Design review of a minibinder against a tRNA (guanine-N(7)-)-methyltransferase

The binder covered a patch near the C-terminus of the tRNA (guanine-N(7)-)-methyltransferase from a Paracoccaceae bacterium. There a helix, neighbouring strands and their connecting loops presented aliphatic side chains and two tryptophans, bordered by charged residues. Every structure and binding outcome described here was computed, and none was measured.

Target sequence: MFLEKKLNNSWRNNYGRRKGKALRGAQKTYMASLQKYQPVGIELAENPSRKKINLFTNSNPVWLEIGFGSGEHLFHQAIENPEINIVGCEPYINGVATLLGKLQKNNLKNVLIYPGDVRDLMDVLPNSIFEKVFLLYPDPWPKTKHHKRRFVSPEFLDPLIPLIKENGNIHIATDIGDYVRQALLNLISYETLDWVADSPNDWREPWKGWWSTRYEQKAIAAGRRSYYLIFQKKC

Starting binder, 85 residues: MEVSFREVLKEILKIAKEFYDEFDEINFEDFSEEDIEKFLERMREKLESHKSKYKSLISEDKRDKVDAVVELLFDNFVNEVKRKR

The two are predicted to dock like this:
Amino acid sequence: MFLEKKLNNSWRNNYGRRKGKALRGAQKTYMASLQKYQPVGIELAENPSRKKINLFTNSNPVWLEIGFGSGEHLFHQAIENPEINIVGCEPYINGVATLLGKLQKNNLKNVLIYPGDVRDLMDVLPNSIFEKVFLLYPDPWPKTKHHKRRFVSPEFLDPLIPLIKENGNIHIATDIGDYVRQALLNLISYETLDWVADSPNDWREPWKGWWSTRYEQKAIAAGRRSYYLIFQKKC
Amino acid sequence: MEVSFREVLKEILKIAKEFYDEFDEINFEDFSEEDIEKFLERMREKLESHKSKYKSLISEDKRDKVDAVVELLFDNFVNEVKRKR
Repeated sequence: MFLEKKLNNSWRNNYGRRKGKALRGAQKTYMASLQKYQPVGIELAENPSRKKINLFTNSNPVWLEIGFGSGEHLFHQAIENPEINIVGCEPYINGVATLLGKLQKNNLKNVLIYPGDVRDLMDVLPNSIFEKVFLLYPDPWPKTKHHKRRFVSPEFLDPLIPLIKENGNIHIATDIGDYVRQALLNLISYETLDWVADSPNDWREPWKGWWSTRYEQKAIAAGRRSYYLIFQKKC
Repeated sequence: MEVSFREVLKEILKIAKEFYDEFDEINFEDFSEEDIEKFLERMREKLESHKSKYKSLISEDKRDKVDAVVELLFDNFVNEVKRKR
């Protein structure tokens, strides 16, 4: 099942190919570079035995961004943190193409891109790989019957938590209040996770290194406040 | 005698969910500013009551997190009310 993008997107992401739609112009050119950034062995057809893969050949810390959109945050982090490896997952092909354009223009070599469902990626990764995980403005799924589709559900969290290093962090940003409540409920149910907060500023203000995205700017323009949650994995 | 921090936190979050569910059923065209204030006061009172009941029974190093949860949930709910207006 594909996650549906809510913002200004005129098409839905699917696990399969987009039917009847094609990338245009510069996006086609940028997509030709995807093979440079996409790890092999994530798709079931490529790796039916689900053998674990190695993402990076160096020992630098690894960060994950789930649903990077057009890559504004991921790109900023890659530029500001050249000694950090970053892998991003995004099923929306136009967002992938936009990020590829930024990577090529800036000759960035610390980024990998998977243009699909993060669950397929997590399937083939070793435990304790991630120092940080970013989940920024995820699809809100406002109807109660759809709350299990949210990334802060056990279906996503159960395979994710083992992949996080001891003392590694999950960073969640959202402007949807019920999403915040569910995130707290579900993430604190894991004995190995702690919500990093002692005062209101710890969720009212963004964490160090934050970069405002188009999604956050839309929330601010609409008079909505964003919440910035950090959860840390303990031993 | 200490009480489990995680159990107290789960109860507080469950209370907040009850208010979210009630809030989702409100027809805002029929809901006055006074009705909104009373709703928010009732939510705050219930959250603070649970916090007060258990806070001193939780290990000292976790008490600030109970405070933070209650403040976050109330901030969150006030923001949701403003968003619907």

Binder helix 1 lay along the target helix carrying R181, L184, L185 and I188. Binder helix 3 ran across target W195 and W203 toward G177 and Y227. Each mutant was made from, and compared with, the working design, meaning the best design up to that point.

The first edit was N76K, in helix 3, where the asparagine hydrogen-bonded to the backbone of target G177 and rested against G177 and Y227. The mutant ranked lower and was dropped. It could not be placed reliably on the target, so its contacts were unknown, but a long, charged side chain may have been hard to accommodate so close to the target's backbone.

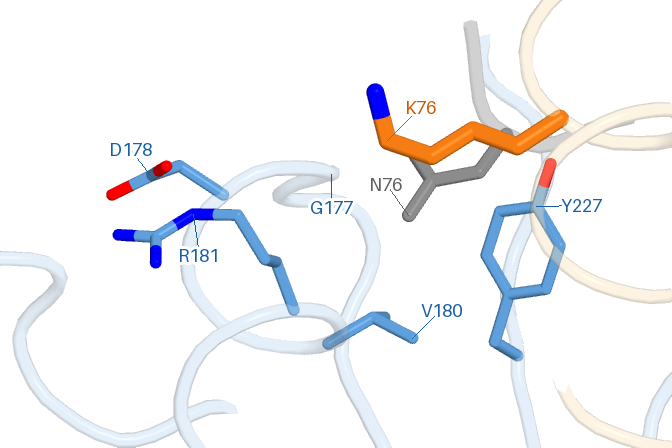
N76K near target G177, R181 and Y227, with the old side chain in gray, the new one in orange and target residues in blue. The close-ups each come from a single predicted structure, whose polar contacts are dashed; the text follows the consensus of the predictions, so the two can differ.

L72V shortened a helix 3 leucine that sat among target V180, L184, W195 and W203. The edit was predicted to be neutral and was not kept. Valine still reached both tryptophans but lost V180 and L184. New hydrogen bonds, from binder N79 to target Y227 and from binder R83 to the backbone of target D175, may have offset the loss.

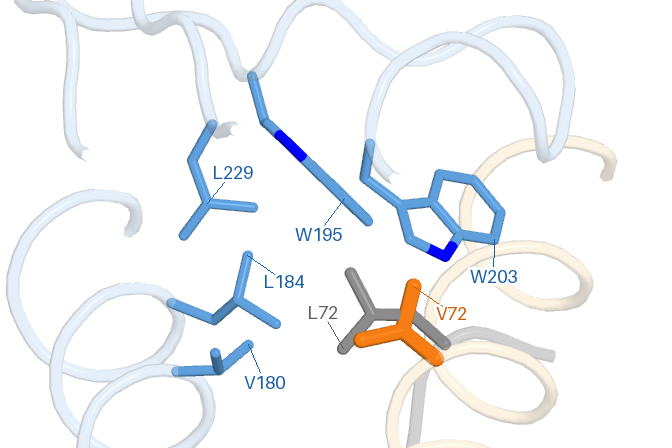
L72V among target V180, L184, W195 and W203.

L72Q put an amide into the same hydrophobic cluster. Computed binding went down, and leucine stayed. The prediction gave no dependable arrangement of the complex. Since the smaller valine had been tolerated, the likely problem was the cost of burying a polar group among nonpolar side chains.

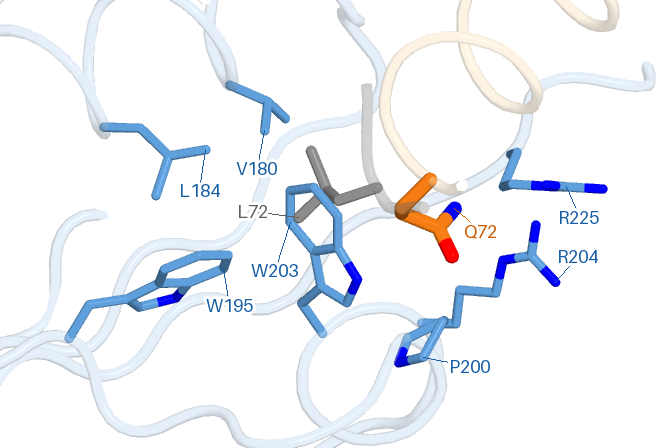
L72Q with target V180, L184, W195 and W203 around it.

N76F replaced the asparagine beside target G177 and Y227 with an aromatic residue. This mutant ranked about level with the working design, which was retained. Phenylalanine touched both residues without the backbone hydrogen bond, while binder D75 gained a hydrogen bond to target W203 and binder L73 lost contact with target R181. Nonpolar contact could apparently stand in for the asparagine's polar one.

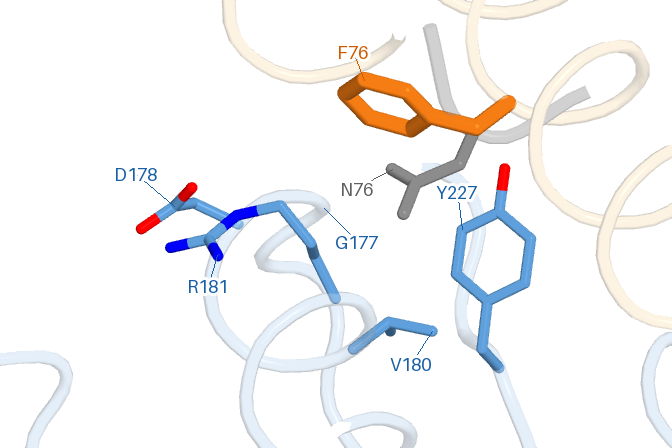
N76F beside target G177, V180 and Y227.

E71K+D75L+N79Y changed three helix 3 residues: E71 lay against target W203, D75 formed a salt bridge with target R204, and N79 touched target R225. The mutant came out far behind in the prediction and was discarded. No trustworthy placement emerged. Removing two acids and adding a lysine near the target's arginines plausibly spoiled the charge match, though no single edit could be blamed.

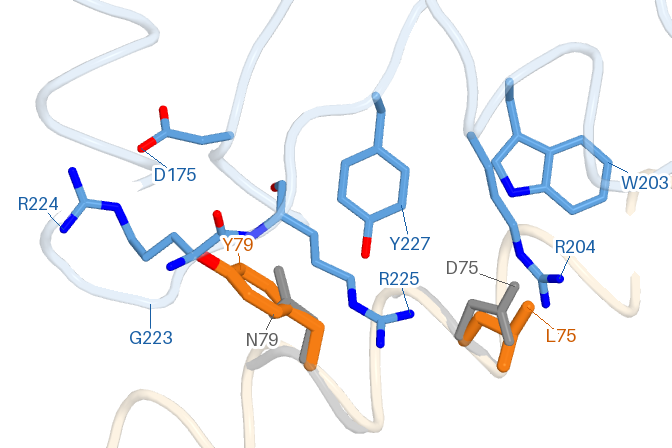
N79Y and D75L, laid onto the earlier design's pose, near target W203, R204, R225 and Y227.

D75E lengthened the acid paired with target R204 by one methylene. It was predicted to bind better and became the working design. Glutamate kept that salt bridge, lay against R204, added a salt bridge to target R225 and hydrogen-bonded to target W203. Binder N79 also gained a hydrogen bond to target Y227. The extra reach probably let the carboxylate serve both arginines.

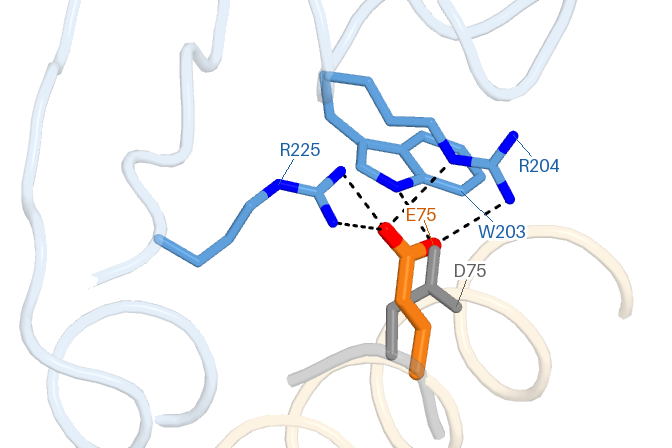
D75E with target W203, R204 and R225.

R6E reversed the charge of a helix 1 arginine that, in this working design, only grazed target S189. Computed binding was essentially unchanged, so arginine remained. The glutamate found no lasting partner, which suggested that the position contributed little at this stage.

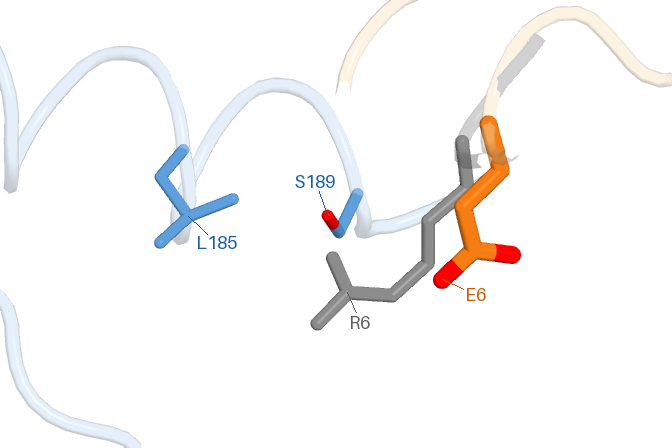
R6E near target L185 and S189.

K17T replaced a helix 1 lysine that lay against target R181, with the two positive charges close together. The mutant ranked higher, and the edit was carried forward. Threonine stayed against R181 and hydrogen-bonded to it, probably turning a repulsion into an attraction. Elsewhere, binder R6 gained a salt bridge to target D194, and binder L9 and K10 reached target W195 and I188, respectively. Helix 3 gave up some contact with the tryptophans.

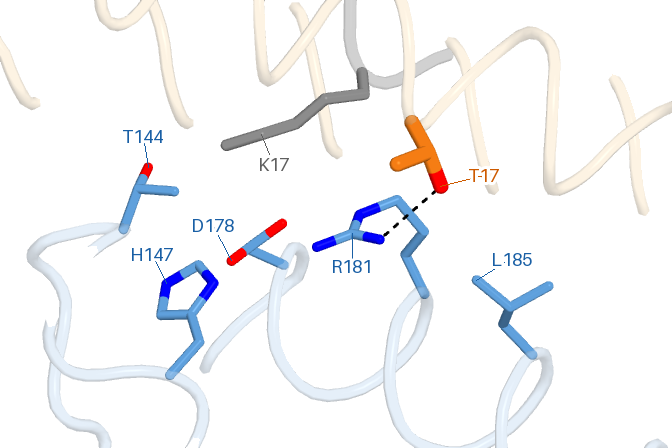
K17T alongside target D178, R181 and L185.

E71T removed a helix 3 acid that by then had no persistent contact with the target. The ranking hardly moved, and the edit was left out. Threonine made no stable contact either, as might be expected at an exposed position. Binder E75 lost its salt bridge to target R225 at no evident cost.

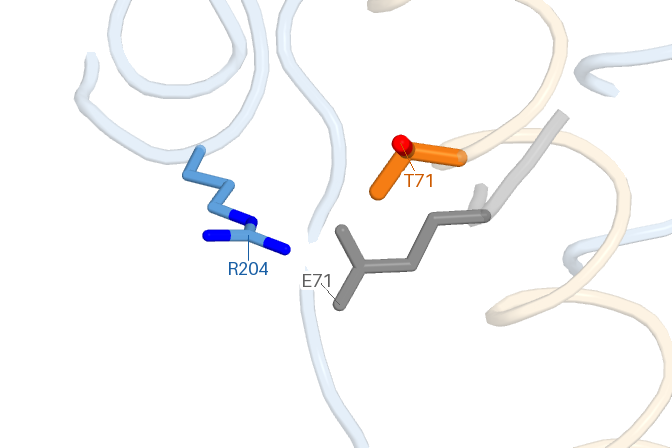
E71T in the vicinity of target R204.

L13V trimmed a helix 1 leucine nestled against target R181, L184 and L185. It was predicted to be deleterious, and leucine was kept. Valine reached only L185, and contacts gained elsewhere, including binder L72 with target V180, did not compensate. Leucine's length seemed necessary to span this stretch of the target helix.

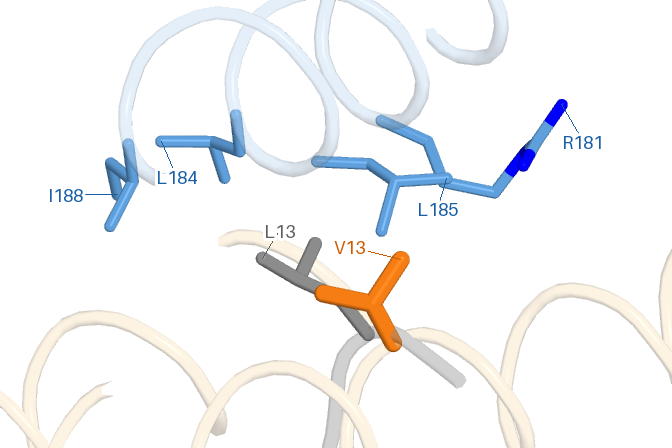
L13V facing target R181, L184, L185 and I188.

Y20K exchanged a helix 1 tyrosine that leaned on target D178 and R181 for lysine. The mutant came out ahead in the prediction and became the working design. The lysine only brushed R181, and the binder shifted on the target. Binder R6, L9 and D64 picked up target I188, L184 and D198, respectively, while R6 lost its bonds to target L193 and D194 and L9 left target W195. The lysine's own contacts did not explain the gain, although removing the bulky ring may have let the binder settle differently.

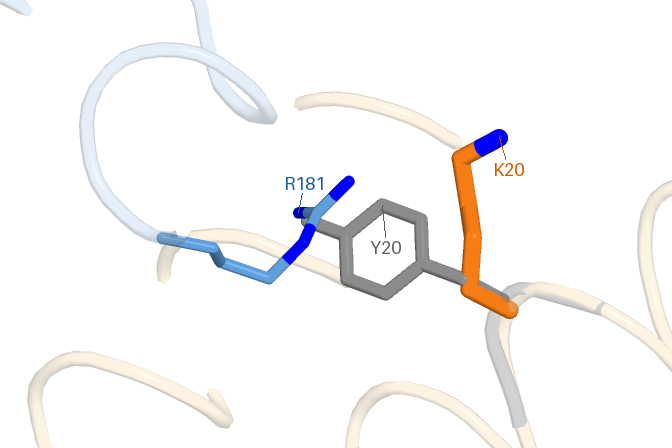
Y20K near target R181, with the old binder laid onto the new pose.

N76V removed an asparagine that now hydrogen-bonded to target R181 and Y227 as well as to the G177 backbone. Computed binding went up, and valine was adopted. It fitted against target G177, V180 and Y227 without those bonds. Meanwhile binder R6 formed salt bridges with target E191 and D194 and a hydrogen bond to the L193 backbone. With lysine unfavorable and phenylalanine neutral in the starting design, the site appeared to prefer a compact nonpolar residue, though the changes at R6 may also have helped.

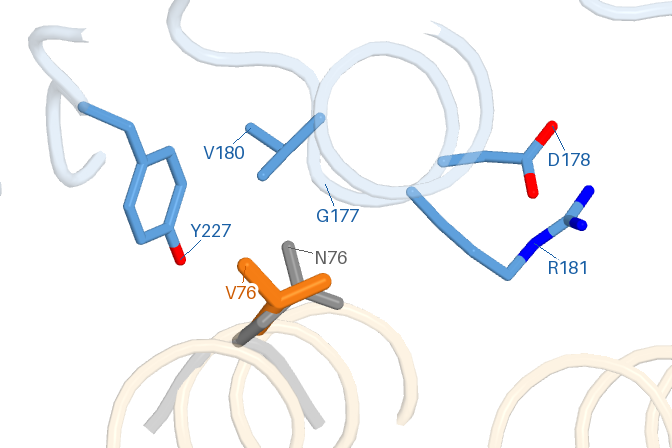
N76V next to target G177, V180, R181 and Y227.

A16V+E71T+E80F altered both contacting helices. Binder A16 had only marginal contact with target R181, E71 now touched target P200 and W203 and formed a salt bridge with R204, and E80 hydrogen-bonded to the backbone of target G177. The combination was predicted to bind worse and was set aside. Neither V16 nor F80 held a stable contact, T71 kept only W203, and binder R6 lost hydrogen bonds to the target backbone. Losing the glutamates' polar contacts was a plausible cause. The earlier neutral result for E71T did not clear that edit, because E71 had then been disengaged.

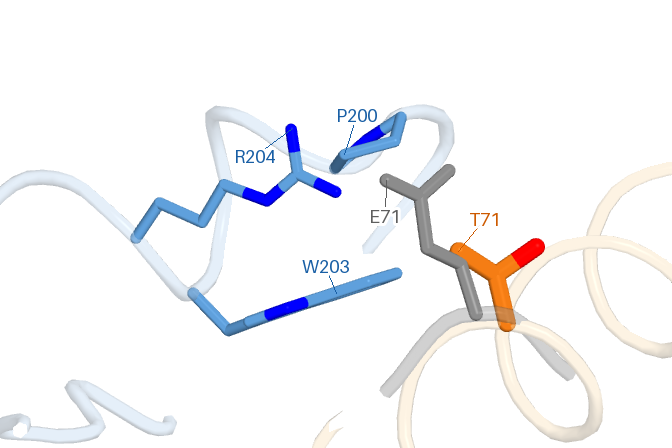
E71T with target P200, W203 and R204.

In S52E+D64E+A68T, binder S52 in helix 2 had no regular target contact, D64 skimmed target D198, and A68 sat against target W195, S199 and P200 with a backbone hydrogen bond to W203. The set was predicted to be neutral and was not carried forward. E52 stayed out of contact, E64 remained peripheral, and T68 touched target W195, D198 and S199. Binder K20 lost a salt bridge it had acquired with target D178, while binder R83 gained one with target D175, so gains and losses may have cancelled.

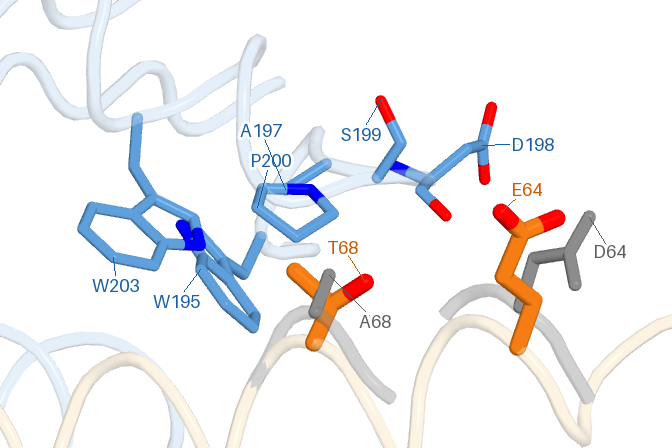
A68T and D64E near target W195, D198, S199 and P200.

L9M+D21K+R63K changed a helix 1 leucine that touched target I188, along with two residues lacking any consistent target contact. This mutant ranked higher, and all three edits entered the working design. Methionine extended across target L184, I188 and W195, whereas K21 and K63 remained unengaged. Its longer, flexible chain was the likeliest contributor, but it was not tested alone, and an effect of the altered surface charge could not be excluded.

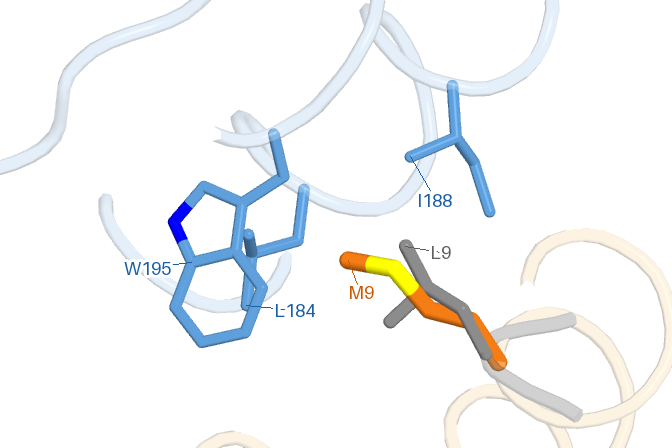
L9M among target L184, I188 and W195.

M9L+E75D+V76N restored three starting residues. Binder M9 had spanned target L184, I188 and W195, E75 had engaged target W203 and R204, and V76 had touched target G177, V180 and Y227. The mutant fell behind in the prediction, and the working design stood. Leucine missed L184, aspartate paired with target R225 instead of R204, and asparagine regained its hydrogen bonds but lost V180. Binder T17 also lost its hydrogen bond to target R181. The result agreed with the earlier mutants at these positions without showing how much each reversal cost.

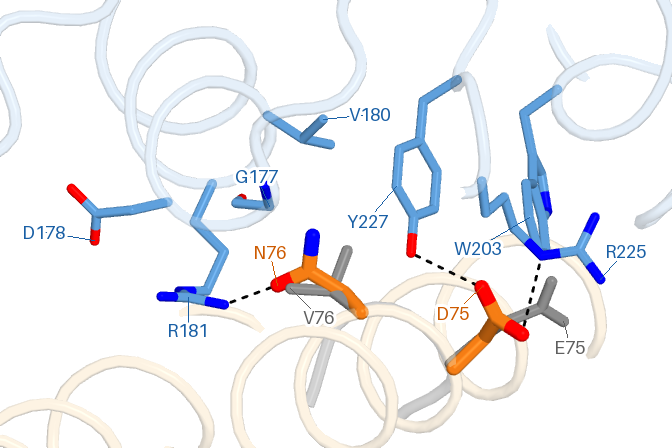
V76N and E75D with target G177, V180, R181, W203, R225 and Y227.

The best design overall carried L9M+K17T+Y20K+D21K+R63K+D75E+N76V. It ranked far higher than the starting binder, and its interface was predicted with confidence.

Final sequence: MEVSFREVMKEILKIATEFKKEFDEINFEDFSEEDIEKFLERMREKLESHKSKYKSLISEDKKDKVDAVVELLFEVFVNEVKRKR

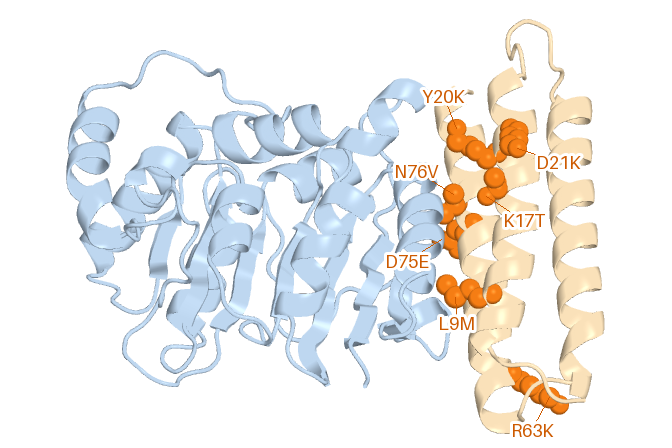
The whole final complex, with the target in pale blue, the binder in pale orange and side chains that differ from the start as orange spheres.

The predictions favored a nonpolar centre with side chains sized to their sites. On binder helix 1, that meant leucine rather than valine at 13, against target L184, L185 and I188, and probably methionine at 9, reaching to target W195. On helix 3, it meant leucine or valine at 72, against the two target tryptophans, and valine at 76, against target G177, V180 and Y227.

Around that centre, they favored glutamate at binder position 75 for target R204, a small neutral hydrogen-bonding residue at 17 for target R181, and lysine over tyrosine at 20, where it ended up paired with target D178. Binder R6, K65, E71 and E80 also made polar contacts in the final model, though no single edit showed them to be essential. The predictions argued against glutamine at 72, lysine at 76, a shorter side chain at 13 and, on the evidence of combined edits only, stripping several acids from the contacting face of helix 3.